Mutating an antibody Fv against a Desulfuromonadia PHD-type domain

The target was a PHD-type domain-containing protein from Desulfuromonadia.

Target sequence: MSNEEKETRWMCHICDYSSNVGEGIACSECYKITCRQHLTTTMDLNPESGLYEFRQVCVACQLKDQI

Starting Fv, numbered sequentially along each chain: VH: QVQLVQSGAEVKKPGASVKVSCKGSGYNFKYYHTHWVRQAPGQRLEWIGEIFPAFRLSKYNQKFKGRVTLTVDISASTAYMELSSLRSEDTAVYYCARLNARSPNEDDAIWGQGTLVTVSS VL: DVVMTQSPLSLPVTPGEPASISCRSSQSFVFGGANNYLNWYLQKPGQSPQLLIYGASNRASGVPDRFSGSGSGTDFTLKISRVEAEDVGVYYCMQDLFPPYTFGQGTKVEIK

Here is the predicted structure of the unmutated complex.
Amino acid sequence: MSNEEKETRWMCHICDYSSNVGEGIACSECYKITCRQHLTTTMDLNPESGLYEFRQVCVACQLKDQI
Amino acid sequence: QVQLVQSGAEVKKPGASVKVSCKGSGYNFKYYHTHWVRQAPGQRLEWIGEIFPAFRLSKYNQKFKGRVTLTVDISASTAYMELSSLRSEDTAVYYCARLNARSPNEDDAIWGQGTLVTVSS
Amino acid sequence: DVVMTQSPLSLPVTPGEPASISCRSSQSFVFGGANNYLNWYLQKPGQSPQLLIYGASNRASGVPDRFSGSGSGTDFTLKISRVEAEDVGVYYCMQDLFPPYTFGQGTKVEIK
């Protein structure tokens, strides 16, 4: 009776936010689950397809890209 | 109670710089972006940039490239915006904000009271 | 930059009447499922902007239910079912998906 299927909780890898409502968003670069406030969206040209793609990149990966 | 309190009004001459402060309280300042937005008289709101305090990671609207610097003092929970080489068209109310409530469990957007910067000869 | 275009820019209303404001973006905001990155703010005379609606249709804390938002993609609408005197001010739509984040021109709602 007590072993009901647990709801999946997701947690932002940047902060202490967690939720069992909806899903977090995987960072396009590191694939870690991130809450919406710690993502930035860009529209980047994909060199293989020649099409613009929307990517969401977490603040940690944004920091690494600043070099 | 989440609050953003800004420094007082400034009067500057063209070519000078201004530094506006924004103290956050009632939330974990280190882990929220602080945004800066301005509004010239009779004009729309205009996003200047943002800083993420934990990483001191800044992004700027390219319109202000080279003239704006965003910084933080985490221990004081205070963000700063410095705008240099002031022009008369920089006369505006400058706001700091913690933007967006993006889910039921996130806090609402909170804005500072605004800081009037007047640039006149 | 994503351009946000509001209509009308001036909206005189009689108290108790409905009001409707439209916002069109130059880019679609349907990204990551059901969420839109379109927000509505009210700036009352002499005050800072206050969030009314986030994610196109979600009321912010403490916002009366006479305010509602709808739309997706590029076309969004804010409705006030019965305008009250305290609702005067300038309404802005705002996108927070693509930096630089951008606002519409504003719609001034005033009592006629």

All structures and binding outcomes here were predicted by modeling, not measured.

Round 1 combined light-chain p.Gln27Phe and p.Pro99Asn. Gln27 in CDR-L1 had only grazed target Met43, while Pro99 in CDR-L3 had rested against target Thr40. The pair was predicted to impair binding, so the starting design remained the current lead. No reliable bound structure emerged to explain why. Losing proline may have loosened CDR-L3, but neither mutation was tested alone.

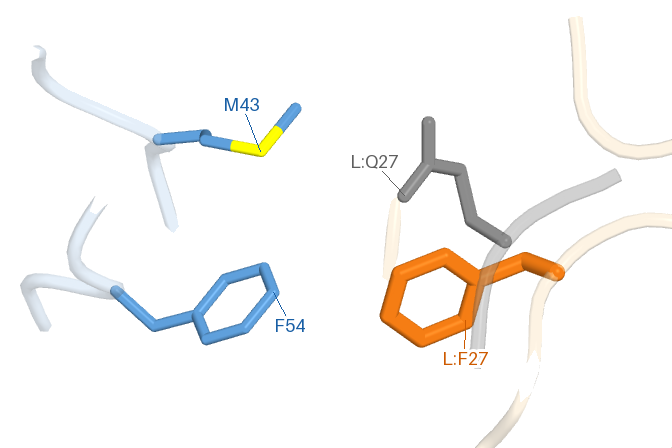
Light-chain p.Gln27Phe near target Met43 and Phe54, with the old side chain gray, the new one orange and target residues blue. Throughout, dashed lines are the polar contacts of just the one model drawn; some don't hold up in repeat predictions, and the text doesn't count them.

Round 2 made heavy-chain p.Leu57Asn and p.Lys59Asn in CDR-H2. Leu57 had lain against target Val59, Gln62 and Gln66, and Lys59 had touched target Thr40 and hydrogen-bonded to Gln62. These mutations were also predicted to impair binding and were dropped. The variant could not be placed with confidence, but short, polar asparagines plausibly lacked both leucine's hydrophobic surface and lysine's reach toward this target helix.

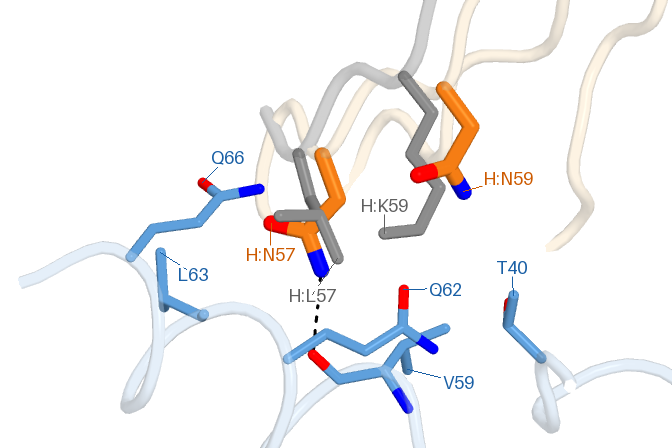
Heavy-chain p.Leu57Asn and p.Lys59Asn with target Thr40, Val59, Gln62 and Gln66.

Round 3 tested light-chain p.Phe98Leu, at a CDR-L3 position that had contacted target Thr41 and Phe54. It was predicted to improve binding, and the variant became the current lead. Leu98 kept those partners and added target Thr42, while light-chain Gln27 came to touch Phe54. A smaller, more flexible hydrophobic side chain probably fitted these target strands better than a rigid ring.

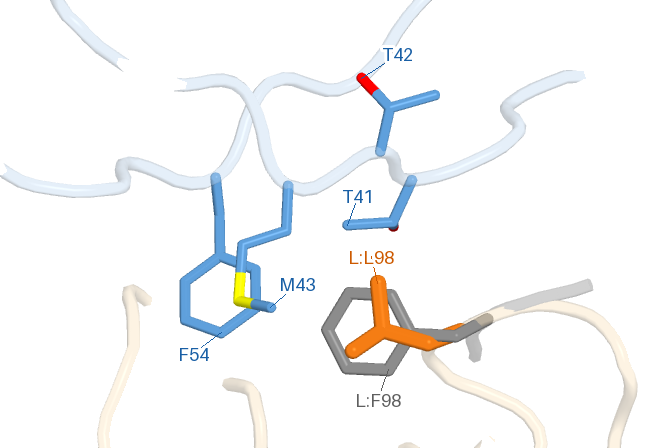
Light-chain p.Phe98Leu with target Thr41, Thr42, Met43 and Phe54.

Round 4 tried light-chain p.Phe31Leu in CDR-L1, where the ring had met target Phe54 and Gln56. Predicted binding was essentially unchanged, and the current lead kept Phe31. Leucine reached the same residues, although light-chain Gln27 lost touch with target Phe54. The position apparently did not require an aromatic ring.

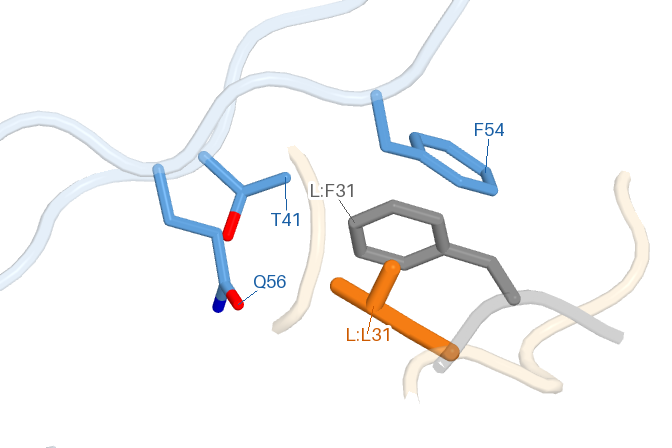
Light-chain p.Phe31Leu with target Thr41, Phe54 and Gln56.

Round 5 joined heavy-chain p.Tyr31Ile and p.Arg102Asp with light-chain p.Phe31Ile and p.Asn36Val. Heavy-chain Tyr31 in CDR-H1 had touched target Cys15 and made a backbone hydrogen bond to His38, and Arg102 in CDR-H3 had contacted target Tyr17 and Gln37. Light-chain Phe31 had met target Phe54 and Gln56, and Asn36 had made a backbone hydrogen bond to target Arg36. The set was predicted to impair binding and was discarded.

Light-chain Ile31 kept its partners, but Val36 had no lasting contact. Heavy-chain Ile31 retained only the backbone bond, and Asp102 scarcely reached target Gln37. Heavy-chain His33 and Ser103 lost hydrogen bonds to target Gln37 and Tyr17, and Phe52 parted from target Ile14. A general retreat from the target's loops was the likely cause.

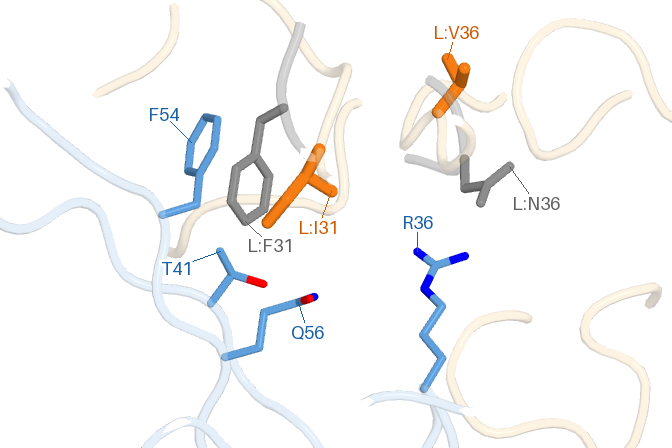
Light-chain p.Phe31Ile and p.Asn36Val with target Arg36, Thr41, Phe54 and Gln56.

Round 6 introduced heavy-chain p.Tyr31Phe, p.Phe55Leu and p.Arg102Ile, plus light-chain p.Pro99Ala. Tyr31 had engaged target Cys15 and His38, and Phe55 in CDR-H2 had covered target Ile14, Val59, Ala60 and Leu63. Arg102 had met target Tyr17 and Gln37, and Pro99 target Thr40. Predicted to impair binding severely, this combination was dropped. There was no trustworthy pose to inspect, so reduced coverage of the helix and a looser CDR-L3 were only possible explanations.

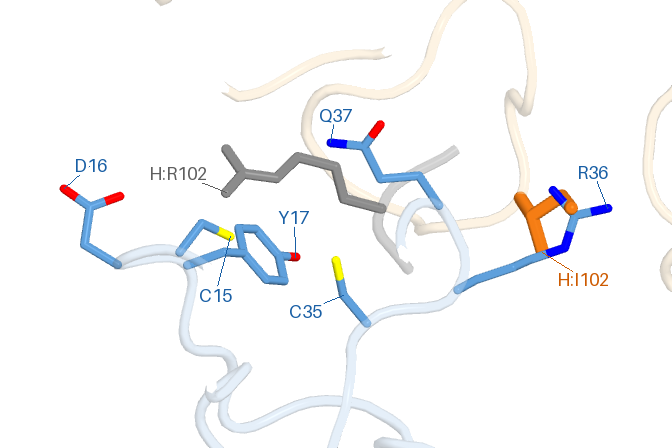
Heavy-chain p.Arg102Ile, overlaid on the earlier design's pose, near target Asp16, Tyr17, Arg36 and Gln37.

Round 7 paired heavy-chain p.Tyr31Glu and p.Phe52Trp. Tyr31 had engaged target Cys15 and His38, while Phe52 in CDR-H2 had sat against target Ile14, His38 and Val59. The mutations were predicted to impair binding, and the current lead stood. Glu31 made a backbone hydrogen bond to target Gln37 but lay near the negative charge of Asp16. Trp52 touched target Val59 and Gln62, while heavy-chain Phe55 lost target Ala60 and Leu57 lost target Val59 and Gln62. Charge repulsion and crowding by the larger ring could each have contributed.

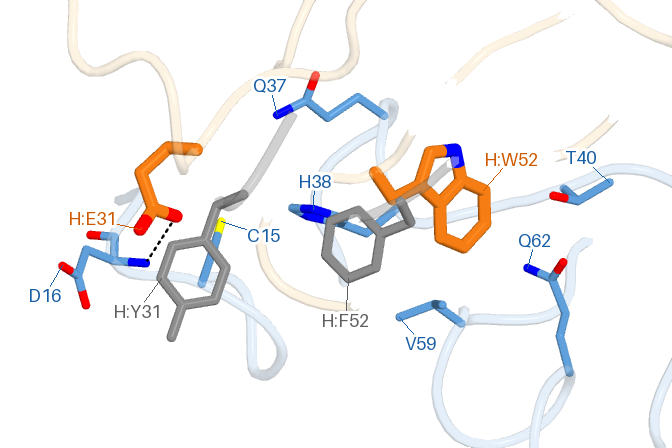
Heavy-chain p.Phe52Trp and p.Tyr31Glu with target Asp16, Gln37, His38, Val59 and Gln62.

Round 8 brought heavy-chain p.Phe55Tyr and light-chain p.Asn35Tyr. Phe55 had covered target Ile14, Val59, Ala60 and Leu63, whereas Asn35 in CDR-L1 had lacked a consistent partner. Together they were predicted to improve binding, and both entered the current lead. Tyr55 stayed on the helix but left target Ile14. Tyr35 settled against target Arg36, although light-chain Asn36 lost its backbone bond to that residue. Aromatic rings pair well with arginine's flat, charged group, which may explain the gain, but the two mutations were never separated.

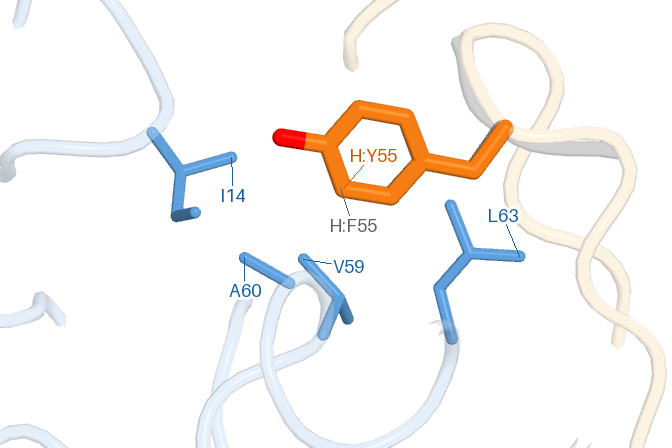
Heavy-chain p.Phe55Tyr with target Ile14, Val59, Ala60 and Leu63.

Round 9 made heavy-chain p.His33Tyr and p.Arg102Gln. His33 in CDR-H1 had hydrogen-bonded to the backbone of target Gln37 and touched His38. In this lead, Arg102 had formed a salt bridge with target Asp16 and contacted Tyr17 and Cys35. The pair was predicted to impair binding greatly and was not kept. Tyr33 touched target Val59 instead, while Gln102 met target Tyr17, Arg36 and Gln37 and bonded to the Arg36 backbone. Heavy-chain Lys59 and Ser103 lost their hydrogen bonds, and Phe52 left target Ile14. Tyrosine may have been too large for histidine's place, and the lost salt bridge may have added to the cost.

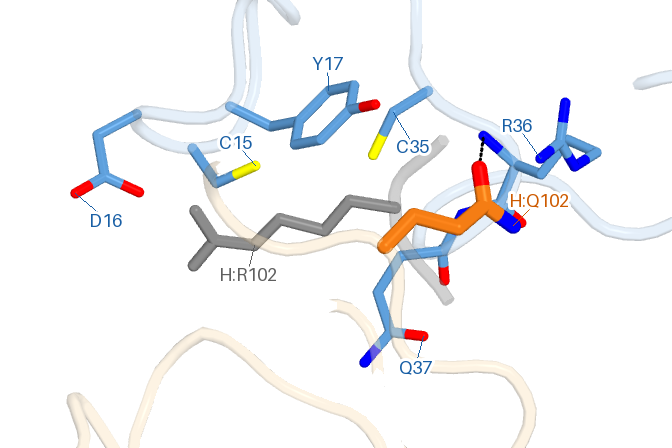
Heavy-chain p.Arg102Gln with target Asp16, Tyr17, Cys35, Arg36 and Gln37.

Round 10 combined heavy-chain p.His33Tyr with p.Ala101Arg. His33 had held target Gln37 and His38, and Ala101 in CDR-H3 had only brushed target Arg36 and Gln37. Again the mutations were predicted to impair binding sharply, leaving the current lead in place. Tyr33 once more traded the target loop for Val59, while Arg101 reached target Gln37 and heavy-chain Asn105 bonded to target Tyr17. The repetition cast suspicion on p.His33Tyr without isolating it.

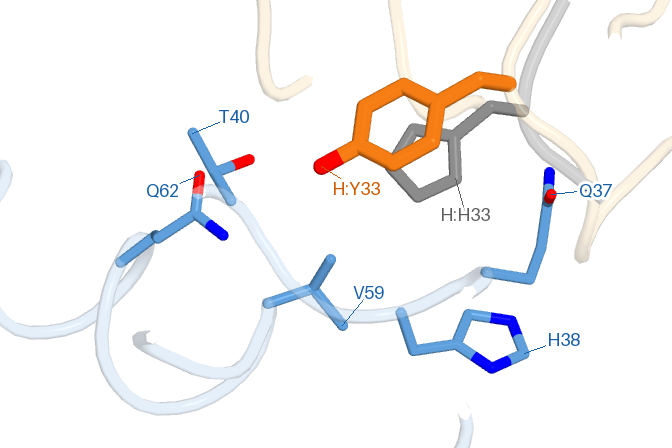
Heavy-chain p.His33Tyr with target Gln37, His38 and Val59.

Round 11 introduced heavy-chain p.Ala101Lys, p.Arg102Gln and p.Ser103Glu, plus light-chain p.Asn36Thr. Ala101 had brushed target Arg36 and Gln37, and Arg102 had engaged target Asp16, Tyr17 and Cys35. Ser103 had touched and hydrogen-bonded to target Tyr17, while Asn36 had no stable partner. This set was predicted to improve binding, and all four mutations passed into the current lead.

Lys101 lay along target Arg36 and bonded to the Leu39 backbone, and Gln102 made a backbone hydrogen bond to Arg36. Glu103 nestled among target Trp10, Tyr17, Cys35 and Arg36, forming a salt bridge with Arg36 and a hydrogen bond to its backbone. Heavy-chain Asn100 gained a bond to target Gln37, and Pro104 and Glu106 engaged target Tyr17. Light-chain Thr36 remained unpartnered. The network around target Arg36 probably outweighed the lost Asp16 salt bridge, though no single mutation could be credited.

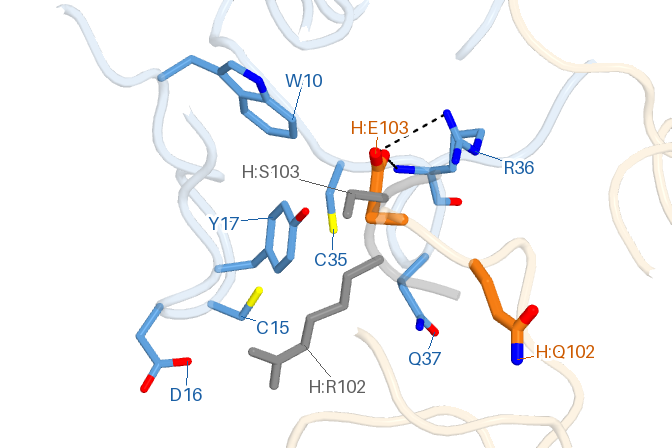
Heavy-chain p.Ser103Glu and p.Arg102Gln with target Trp10, Asp16, Tyr17, Cys35 and Arg36.

Round 12 tested heavy-chain p.Tyr55Ser, p.Lys101Pro and p.Glu103Gln with light-chain p.Leu97Ile. Tyr55 had covered target Val59, Ala60 and Leu63, and Lys101 had engaged target Arg36 and Leu39. Glu103 had paired with target Arg36 beside Trp10, Tyr17 and Cys35, and Leu97 in CDR-L3 had touched target Thr41 and Phe54. The set was rejected, being predicted to impair binding by a wide margin. No dependable complex was obtained, but removing a ring and two charges while constraining CDR-H3 with proline could have disturbed several patches at once.

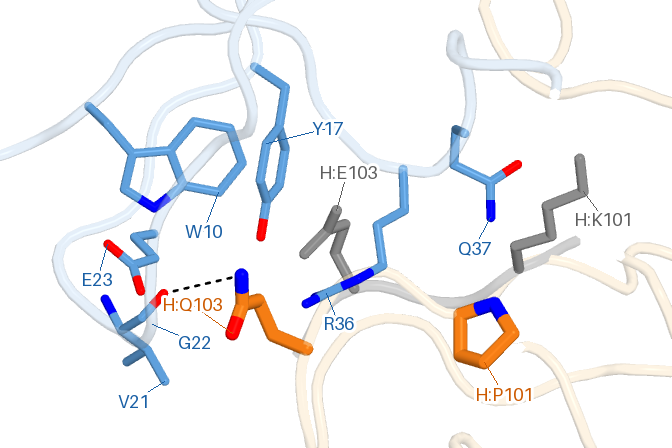
Heavy-chain p.Glu103Gln and p.Lys101Pro with target Trp10, Tyr17, Arg36 and Gln37.

Round 13 made only heavy-chain p.Tyr32Arg, replacing a CDR-H1 ring that had leaned on target Gln37. By itself it was predicted to impair binding severely, so tyrosine stayed. Arg32 found no lasting partner, the binding pose moved, and heavy-chain Asn100 lost its packing and hydrogen bond with target Gln37. The ring likely helped seat that glutamine against the antibody in a way a flexible, charged side chain could not.

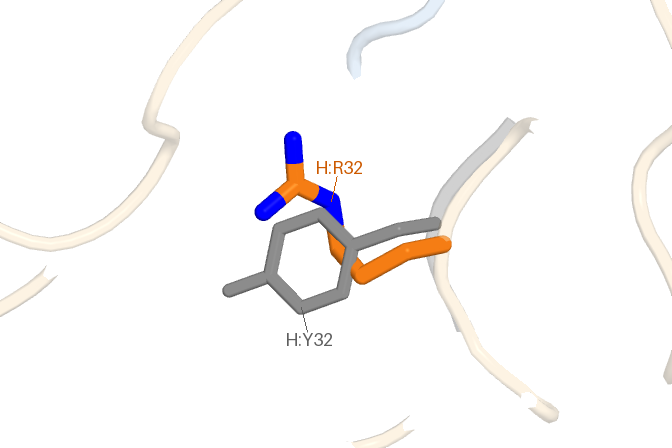
Heavy-chain p.Tyr32Arg, with the old binder overlaid on the new pose and no target residue near enough to draw.

Round 14 combined heavy-chain p.Tyr32Phe and p.Ser58Pro with light-chain p.Tyr37Arg and p.Leu97Ile. Tyr32 had leaned on target Gln37, and Ser58 in CDR-H2 had grazed target Gln66. Tyr37 in CDR-L1 had contacted target Arg36 and hydrogen-bonded to Gln56, and Leu97 had touched target Thr41 and Phe54. These changes were predicted to impair binding greatly, and none was kept. Phe32 and Pro58 only skimmed their partners, Ile97 lost target Phe54, and Arg37 brought positive charge close to target Arg36. Heavy-chain Lys101 and Gln102 also lost their hydrogen bonds. Repulsion may have unsettled the Arg36 network, despite some new packing elsewhere.

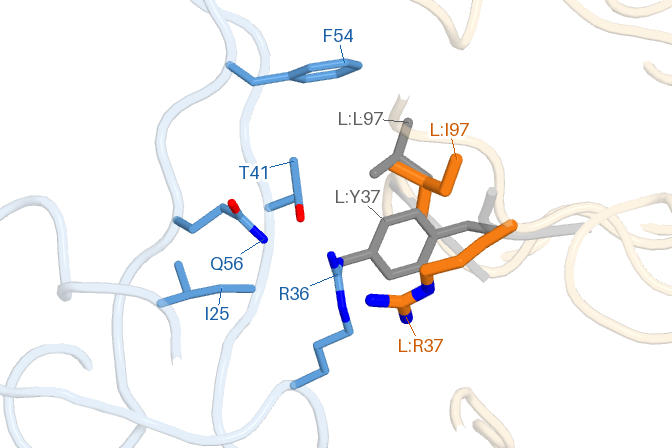
Light-chain p.Tyr37Arg and p.Leu97Ile with target Arg36, Thr41, Phe54 and Gln56.

Round 15 tried heavy-chain p.Leu57His with light-chain p.Tyr35Glu, p.Tyr37Phe and p.Leu97Ile. Leu57 had met target Val59, Gln62 and Gln66. Both tyrosines had contacted target Arg36, with Tyr37 also bonding to target Gln56, and Leu97 had touched target Thr41 and Phe54. The current lead held, as the set was predicted to impair binding strongly. His57 added target Leu63 and a hydrogen bond to Gln66, but Glu35 had no stable partner, Phe37 hardly reached target Gln56, and Ile97 again lost target Phe54. Heavy-chain Asn100 and Lys101 lost hydrogen bonds too. Losses around target Arg36 and Gln37 seemingly outweighed the added contacts on the helix.

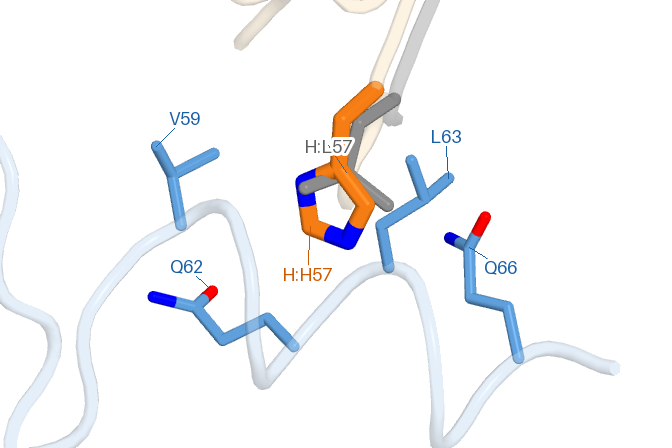
Heavy-chain p.Leu57His with target Val59, Gln62, Leu63 and Gln66.

The best design was the one from round 11, carrying heavy-chain p.Phe55Tyr, p.Ala101Lys, p.Arg102Gln and p.Ser103Glu, and light-chain p.Asn35Tyr, p.Asn36Thr and p.Phe98Leu. It was predicted to bind far better than the start, with moderate confidence in the modeled interface.

Final Fv: VH: QVQLVQSGAEVKKPGASVKVSCKGSGYNFKYYHTHWVRQAPGQRLEWIGEIFPAYRLSKYNQKFKGRVTLTVDISASTAYMELSSLRSEDTAVYYCARLNKQEPNEDDAIWGQGTLVTVSS VL: DVVMTQSPLSLPVTPGEPASISCRSSQSFVFGGAYTYLNWYLQKPGQSPQLLIYGASNRASGVPDRFSGSGSGTDFTLKISRVEAEDVGVYYCMQDLLPPYTFGQGTKVEIK

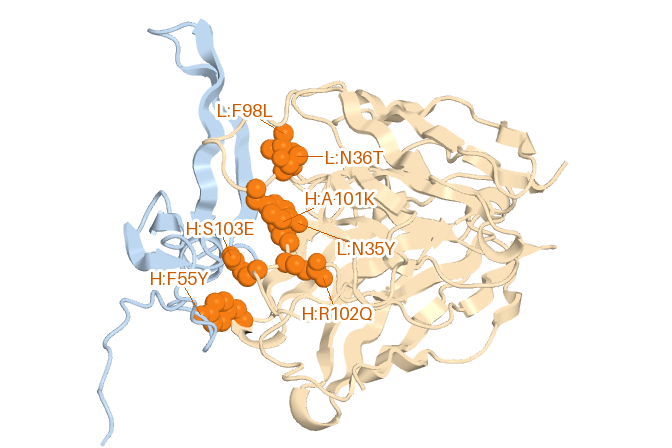
The whole final complex, with the target pale blue, the binder pale orange and side chains that differ from the start as orange spheres.

Overall, the predictions favored a binder that surrounded the target loop containing Arg36, Gln37 and His38. Target Arg36 was best served by an acidic side chain at heavy-chain 103, alongside Lys101 and Gln102, and by tyrosines at light-chain 35 and 37. Target Gln37 favored heavy-chain Tyr32, supported by Asn100. The helix around target Val59 and Leu63 suited rings at heavy-chain 52 and 55 and leucine at 57. The strands bearing target Thr40, Thr41 and Phe54 suited light-chain Leu97, Leu98 and Pro99, with either phenylalanine or leucine at 31.

The predictions argued most directly against arginine at heavy-chain 32. Other warnings came from combined mutations and were less certain: like charges beside target Asp16 or Arg36, larger rings at heavy-chain 33 or 52, short polar residues facing the helix, isoleucine at light-chain 97, and loss of light-chain Pro99 or of the tyrosines beside target Arg36.